Interviewer: The site on this target, an Hsp20/alpha crystallin family protein from a Myxococcales bacterium, features a glycine in a strand, with no side chain to cover its backbone.

The target sequence is: MHDRDESVARLLRFRQSLEQLIEDVLPGPADSLAAGGPPAPLDVFLRPDEVEIHVELPGARARDLEVSALGQRLVIEGVRPGERAEAGSYLCLERPIGRFRRVVELPVVADTRRATGHLRDGVLVVRIPRIQDRRGTPRPVPIDETPPR

The starting nanobody is: QVQLQESGGGLVQPGGSLRLSCAASGRTFEYYIMGWFRQAPGKGREFVASINMAGDRTDYTDSVKGRFTISRDNAKNTMYLQMNNLKPEDTATYYCARMSIISTSRPEDAAKHWGQGTQVTVSS

Predicted starting complex, target first:
């Protein structure tokens, strides 16, 4: 038995099991327990009428990804593709492959119930309409009578 | 962990109506796009309808437009499919599914969790 390959596989399965348990108890919190490497890099871009999020997921397919909305958070999760070497041993395992989960806190008030996403050339683009009026206005004027609910 | 349970299927004459329900367990129903698919004997599952999390954007396959209406009640964790003017070609097992927001050319690729199905039979 190749002990390094088997040990890495056990570690990854263990991390996936922990991630599932955490997800069941605390939906949406941490992507660090899911990652086999660094979290999926992302950008958050503000437009006048929407928030746009770009997530770098090289080789990923839409069927292997899930994006869900929870209040002012997005949960982006899935499986990043990768091949395991069948002959030899890993001397460095830095590519982010396998299950991942990334939680994004939105920097402005946005309507996550109308979020849309598409995957193109290894980049997932999620668009979320901003809420108009007082809650959706970028750089709001908080001296008005906008009470929180 | 989520469980989806369809109900409301049955036998109906051509031109008749049925209303399907999909009850979801758990606390996260409102966070997902929901959809209906169907599978006729010997065929694959095909997309029927979907509804966004807010309930205000819907999509339908062409063969059911104008006859079927999808809706959801997030307070009851339930999605519905009102099927009017049913035709024999609507005969199938109908499945509800929880879907990702990622648009795809094949809507079944966005479906992540499936119910058990309910039979709809349209025959004279």
């Amino acid at each position: 038995m190749h002990d390094r390959d088997e040990s890495v596989a056990r570690l990854l399965r263990f991390r996936q099991s922990l991630e599932q348990l955490i997800e069941d108890v605390l939906p949406g919190p941490a992507d660090s327990l899911a990652a086999g490497g660094p979290p999926a890099p992302l950008d958050v871009f503000l437009r006048p009428d929407e928030v746009e999020i770009h997530v770098e997921l090289p080789g990923a397919r839409a069927r292997d990804l899930e994006v869900s909305a929870l209040g002012q958070r997005l949960v982006i999760e899935g499986v990043r593709p990768g091949e395991r070497a069948e002959a030899g041993s890993y001397l460095c395992l830095e590519r982010p492959i396998g299950r991942f989960r990334r939680v994004v806190e939105l920097p402005v008030v946005a309507d996550t119930r109308r979020a849309t996403g598409h995957l193109r050339d290894g980049v997932l683009v999620v668009r979320i309409p901003r809420i108009q009026d007082r809650r959706g206005t970028p750089r709001p004027v908080p001296i008005d009578e906008t009470p929180p609910r | 962990q989520v469980q989806l349970q369809e109900s409301g299927g049955g036998l109906v004459q051509p031109g008749g109506s049925l209303r399907l329900s999909c009850a979801a367990s758990g606390r996260t129903f409102e966070y997902y796009i929901m959809g209906w698919f169907r599978q006729a004997p010997g065929k694959g599952r095909e997309f029927v309808a979907s509804i966004n999390m807010a309930g205000d954007r819907t999509d339908y396959t062409d063969s059911v437009k104008g006859r079927f209406t999808i809706s959801r009640d997030n307070a009851k964790n339930t999605m519905y499919l009102q099927m009017n003017n049913l035709k024999p070609e609507d005969t199938a097992t109908y499945y509800c599914a929880r879907m990702s927001i990622i648009s795809t050319s094949r809507p079944e690729d966005a479906a992540k969790h499936w119910g058990q199905g309910t039979q709809v039979t349209v025959s004279s």

How do they meet?

Designer: Numbering sequentially along each chain, rather than by an antibody scheme, that glycine is G117. The binder's CDR3 loop hydrogen-bonds to it through I101 and S103. CDR2 lies against target R113 and R114, and CDR1 against target S68 to L70. All structures and effects on binding here are computed estimates, untested by experiment.

Interviewer: What happens with Y32F in the binder's CDR1, where the tyrosine rests against target S68?

Designer: The variant is about level by the score, so the starting design remains the baseline, the best design so far. F32 keeps S68 and also touches target V25. The hydroxyl seems to matter little in this setting.

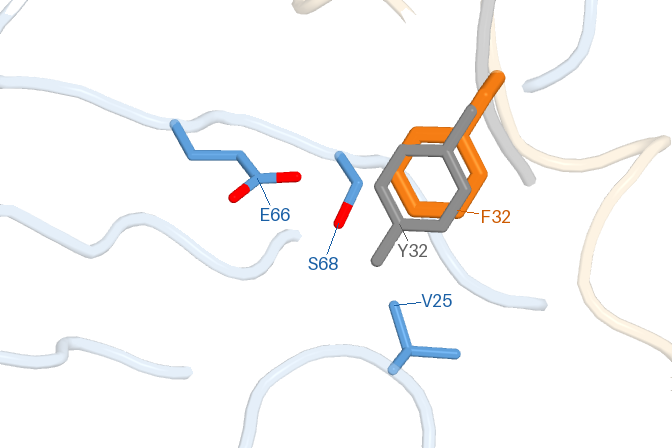
Y32F is shown near target V25, E66 and S68, with the old side chain gray, the new one orange and target residues blue. Only one of the repeated predictions is pictured each time, with dashes for its possible hydrogen bonds; the text counts only contacts that most of the models share.

Interviewer: M53A shortens a CDR2 methionine that lies against target R113. How does it fare?

Designer: It is superior by the score and becomes the baseline. A53 still touches R113 and adds a backbone hydrogen bond to it. Elsewhere, binder Y31 reaches target G71, Y32 reaches L70, and I101 forms a backbone bond with V67. A smaller side chain probably lets the two backbones settle closer.

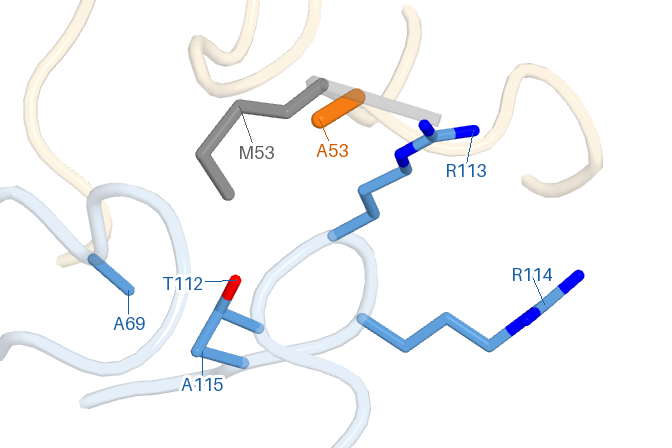
M53A is shown with target T112, R113, R114 and A115.

Interviewer: And Y32F on this baseline, where the tyrosine touches both S68 and L70 of the target?

Designer: Here it is inferior by the score and is dropped. F32 keeps only S68. Binder S100 loses its contacts with target E66 and V67, and I101 loses its backbone bond to V67. The same edit can apparently cost more once its surroundings have moved.

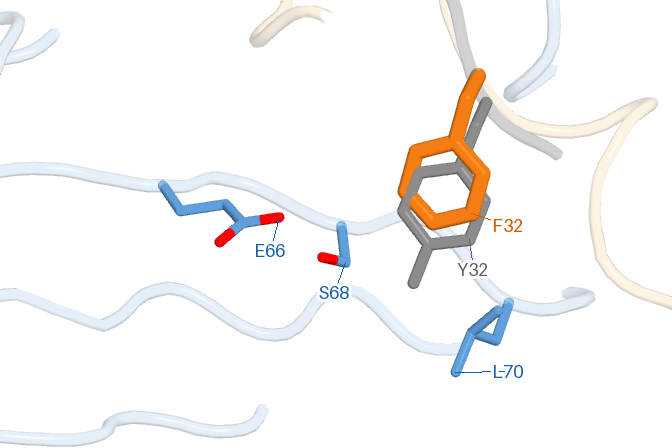
Y32F is shown beside target E66, S68 and L70.

Interviewer: Take Y31H, N52W, A53Y and K112V together. On the target, Y31 touches L70 and G71, N52 grazes R113 and R114, and A53 bonds to R113. K112, in CDR3, touches E66 and hydrogen-bonds to the backbone of A62, R63 and L65.

Designer: That variant is far inferior by the score. It has no reliable predicted placement, so its contacts are unknown. Crowding in CDR2 and loss of the lysine's bonds are both plausible causes.

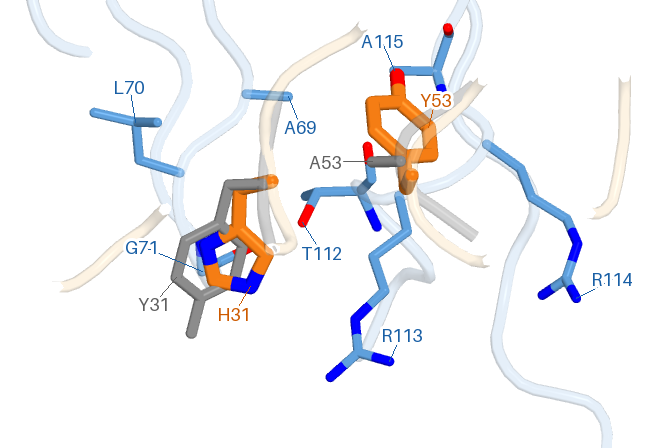
A53Y and Y31H are overlaid on the earlier pose, near target L70, G71 and R113.

Interviewer: What about Y31S, Y32F and A110S? The tyrosines cover target S68, L70 and G71, while A110 in CDR3 has no stable contact.

Designer: By the score this combination is superior, and all three edits enter the baseline. None of the new residues holds a steady contact. The binder shifts, losing S100's contacts and I101's backbone bond to target V67. Those losses don't explain the gain, and no single edit can take the credit.

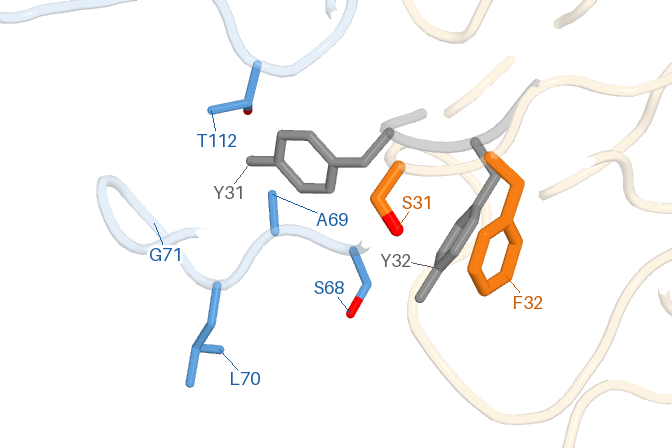
Y31S and Y32F are shown with target S68, A69, L70 and G71.

Interviewer: Consider R57S, S103K and S105P. Of these, only S103 steadily engages the target, hydrogen-bonding to G117 and H118.

Designer: The score is essentially unchanged, and the baseline stays. K103 keeps the backbone-to-backbone bond with G117 but loses the serine's other bonds, while S57 and P105 make no lasting contact. This suggests that the backbone at 103 matters more than the hydroxyl.

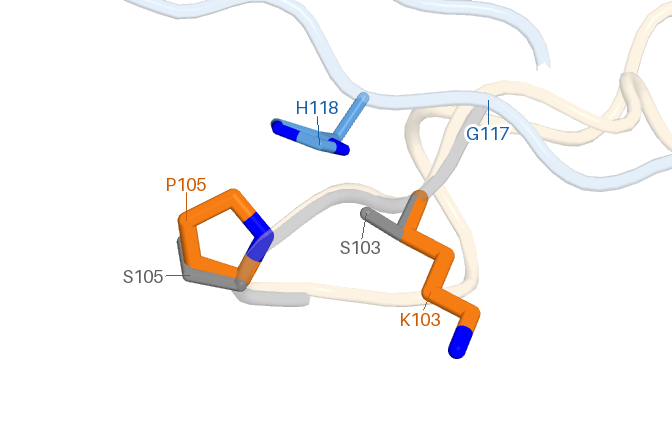
S103K and S105P are shown near target G117 and H118.

Interviewer: How about A54Q, I102L and K112Q? A54 touches target R113 and R114, with a backbone bond to R113. I102 nestles among target A62, L65, V67 and L124, and K112 bonds to the nearby target backbone.

Designer: The result is inferior by the score, by a wide margin, and no dependable pose emerges. Leucine branches differently from isoleucine, and glutamine lacks lysine's charge and is bulkier than alanine. Any of these could disturb the fit.

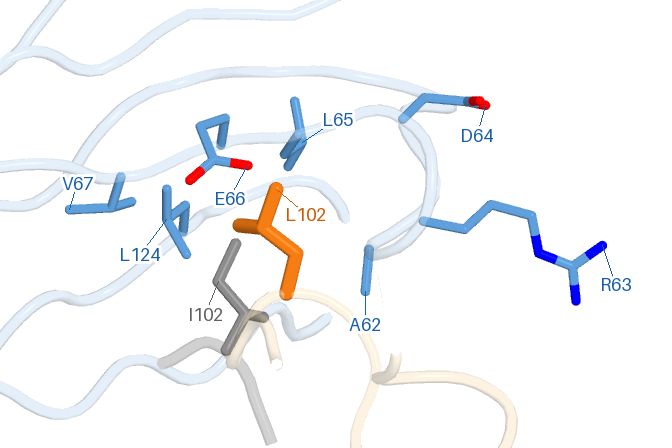
I102L is overlaid on the earlier pose, among target A62, L65, V67 and L124.

Interviewer: I101F, I102P and S103I rewrite a stretch of CDR3. I101 lies against target V67, A115 and T116, I102 occupies that hydrophobic patch, and both I101 and S103 bond to G117. What follows?

Designer: A variant far inferior by the score. F101 reaches target V126, P102 trades L65 and V67 for H118 and L119, and I103 only brushes G117. The hydrogen bonds to G117 vanish, and new ones from binder S100 and D109 apparently cannot compensate. Losing the backbone pairing is the likely cost, perhaps because proline distorts this stretch.

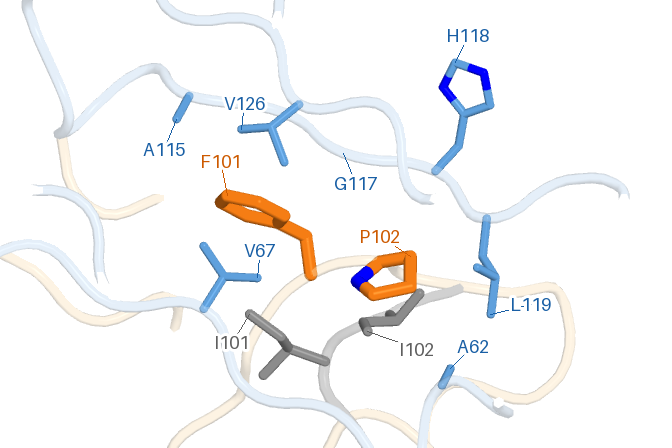
I102P and I101F are shown with target A62, V67, G117, L119 and V126.

Interviewer: What of N52R, I101V and D109E? N52 skims target R113 and R114, D109 skims R63, and I101 sits as just described.

Designer: By the score it is greatly inferior. V101 retains the G117 bond but loses target A115, while R52 and E109 make only glancing contact. Valine may underfill the space, or R52 may be repelled by the target's arginines; the variant cannot separate these.

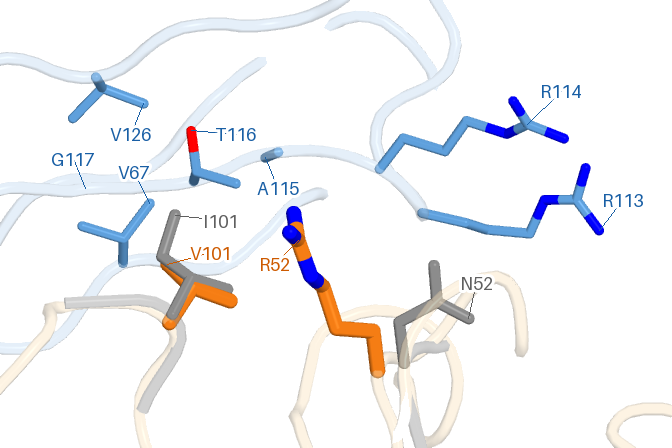
I101V and N52R are shown with target V67, R114, A115 and G117.

Interviewer: Suppose the edits are A53L, T104S and D109E. A53 now simply rests on target R113, while T104 and D109 lightly touch A62 and R63, respectively.

Designer: This too is far inferior by the score. L53 still meets R113, S104 loses its faint contact, and E109 stays marginal. The contacts explain little, though a penalty for bulk at 53 would agree with M53A.

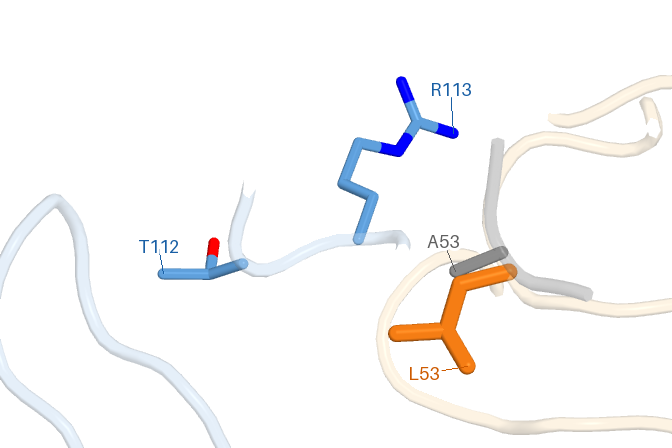
A53L is shown beside target T112 and R113.

Interviewer: And E30R, S31Y, A53Q and R57S? E30 grazes target R113, A53 leans on it, and the other two have no steady partner.

Designer: The variant is much inferior to the baseline by the score. Contacts at the edited positions look the same, and binder D109 even gains a salt bridge to target R63. The cause is unclear, although position 53 has again grown.

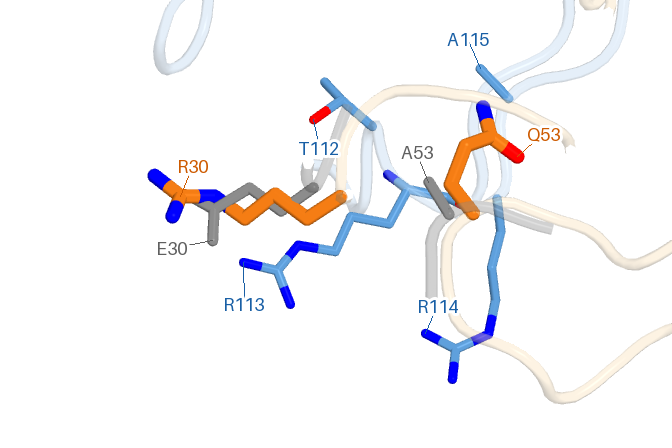
A53Q and E30R are shown near target T112, R113 and R114.

Interviewer: T104Y puts an aromatic ring in CDR3 where threonine hardly reaches target A62. What does that do?

Designer: It leaves the design far inferior by the score. Yet Y104 hydrogen-bonds to the backbone of A62 and lies against both A62 and R63. The contacts don't account for the loss; possibly accommodating the ring strains the loop.

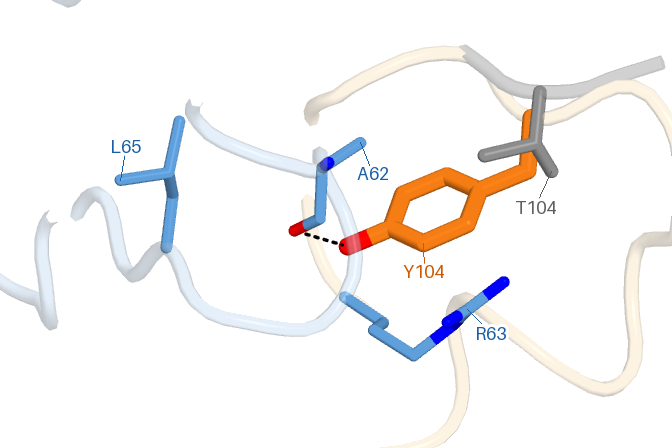
T104Y is shown with target A62, R63 and L65.

Interviewer: In CDR2, A54W replaces the alanine that touches target R113 and R114 and bonds to R113's backbone. How does it compare?

Designer: It is inferior by the score. W54 touches both arginines, but the backbone bond is gone. Binder A53 loses R113, and K112 loses its bonds to target A62 and R63, although I102 and S103 gain contacts around target L119. The large ring seems to displace the binder.

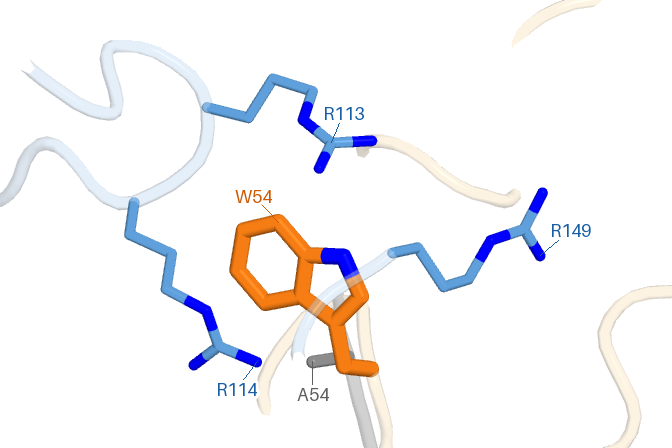
A54W is shown near target R113, R114 and R149, with the old binder overlaid on the new pose.

Interviewer: Next door, what about A53P, at the alanine resting on target R113?

Designer: Proline is inferior by the score as well. It keeps the R113 contact, so packing offers no explanation. Its ring restricts the backbone and removes the amide hydrogen, which may suit this loop poorly.

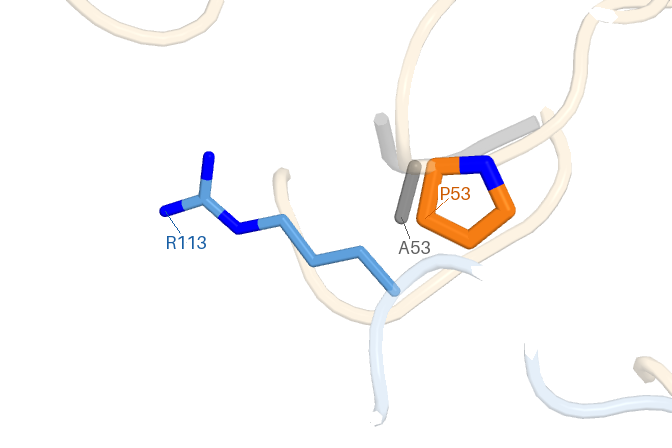
A53P is shown beside target R113.

Interviewer: Take E30R, I33P, S103K and R106N. E30 brushes target R113, S103 bonds to G117 and H118, and I33 and R106 have no stable contact.

Designer: This variant is superior by the score, and all four edits join the baseline. K103 keeps the backbone bond to G117 and lies against H118, and binder F32 regains target S68. R30 stays peripheral, while P33 and N106 have no steady partner. Removing R106, near target R63 in the starting design, might ease repulsion, but no edit is isolated.

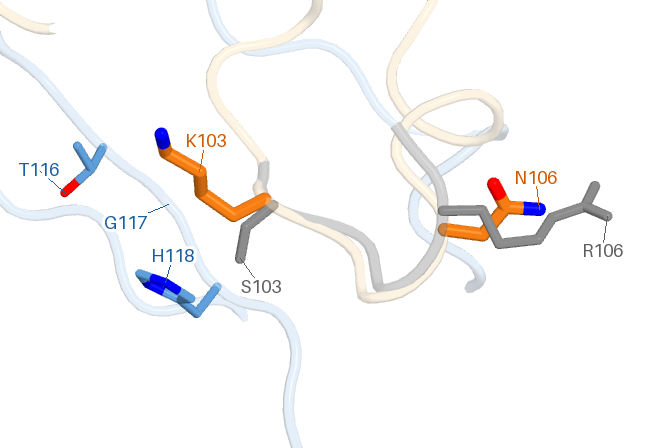
S103K and R106N are shown with target T116, G117 and H118.

Interviewer: What happens with S100D, D109I and K112L? S100 has no lasting contact, D109 now forms a salt bridge with target R63, and K112 bonds to the backbone of A62, R63 and L65.

Designer: By the score the variant is far inferior, with no trustworthy pose. Hydrophobic side chains at 109 and 112 cannot make those polar interactions, a likely reason, though D100 could contribute.

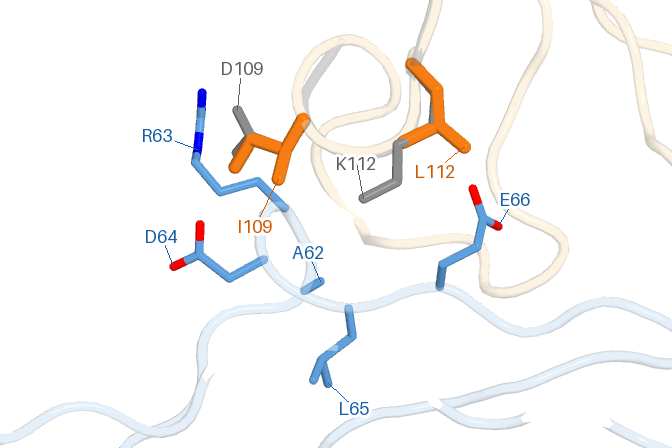
K112L and D109I are overlaid on the earlier pose, near target A62, R63, L65 and E66.

Interviewer: And K112Y alone, replacing the lysine that bonds to that same stretch of target backbone?

Designer: It is far inferior by the score. Y112 loses those bonds and merely grazes target E66. Lysine's ammonium group can donate hydrogen bonds to several backbone carbonyls at once, which tyrosine cannot. That probably explains this result and fits the other variants lacking K112.

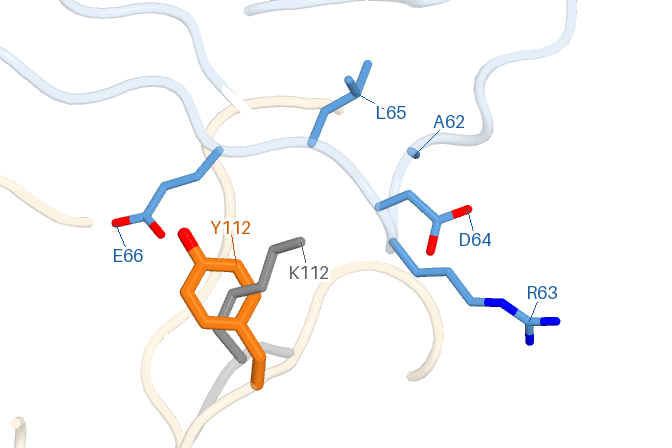
K112Y is shown with target A62, R63, L65 and E66.

Interviewer: Which design is best overall?

Designer: The one carrying E30R, Y31S, Y32F, I33P, M53A, S103K, R106N and A110S. It is far superior to the start by the score, and its interface is predicted with confidence.

Its sequence is: QVQLQESGGGLVQPGGSLRLSCAASGRTFRSFPMGWFRQAPGKGREFVASINAAGDRTDYTDSVKGRFTISRDNAKNTMYLQMNNLKPEDTATYYCARMSIIKTSNPEDSAKHWGQGTQVTVSS

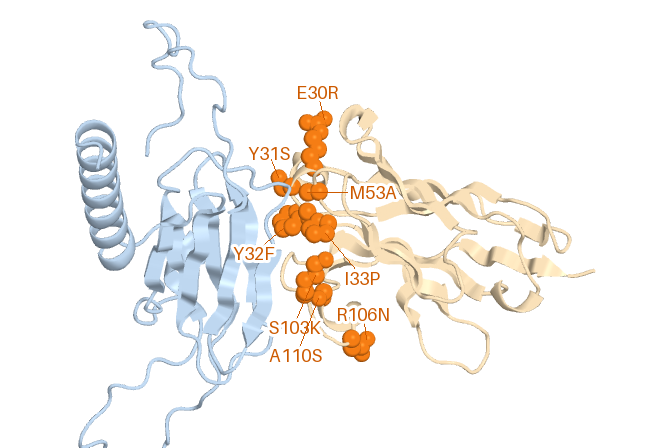
The final complex is shown with the target pale blue, the binder pale orange and side chains that differ from the start as orange spheres.

Interviewer: So what does this target want from a binder?

Designer: The predictions favor a CDR3 that pairs with target G117 through the backbone at 101 and 103, with isoleucines at 101 and 102 covering the hydrophobic surface around target V67. Position 103 accepts serine or lysine. They also favor lysine at 112, bonding to the backbone of target A62, R63 and L65, and alanines at 53 and 54 against target R113. Salt bridges complete the modeled interface, from binder D56, R98 and D109 to target R114, E66 and R63, respectively, though no variant isolates their value.

CDR1 appears more tolerant. The edits to avoid, on these predictions, are bulk at 53 or 54, proline at 53, tyrosine at 104, replacement of K112, and anything that breaks the backbone pairing with target G117.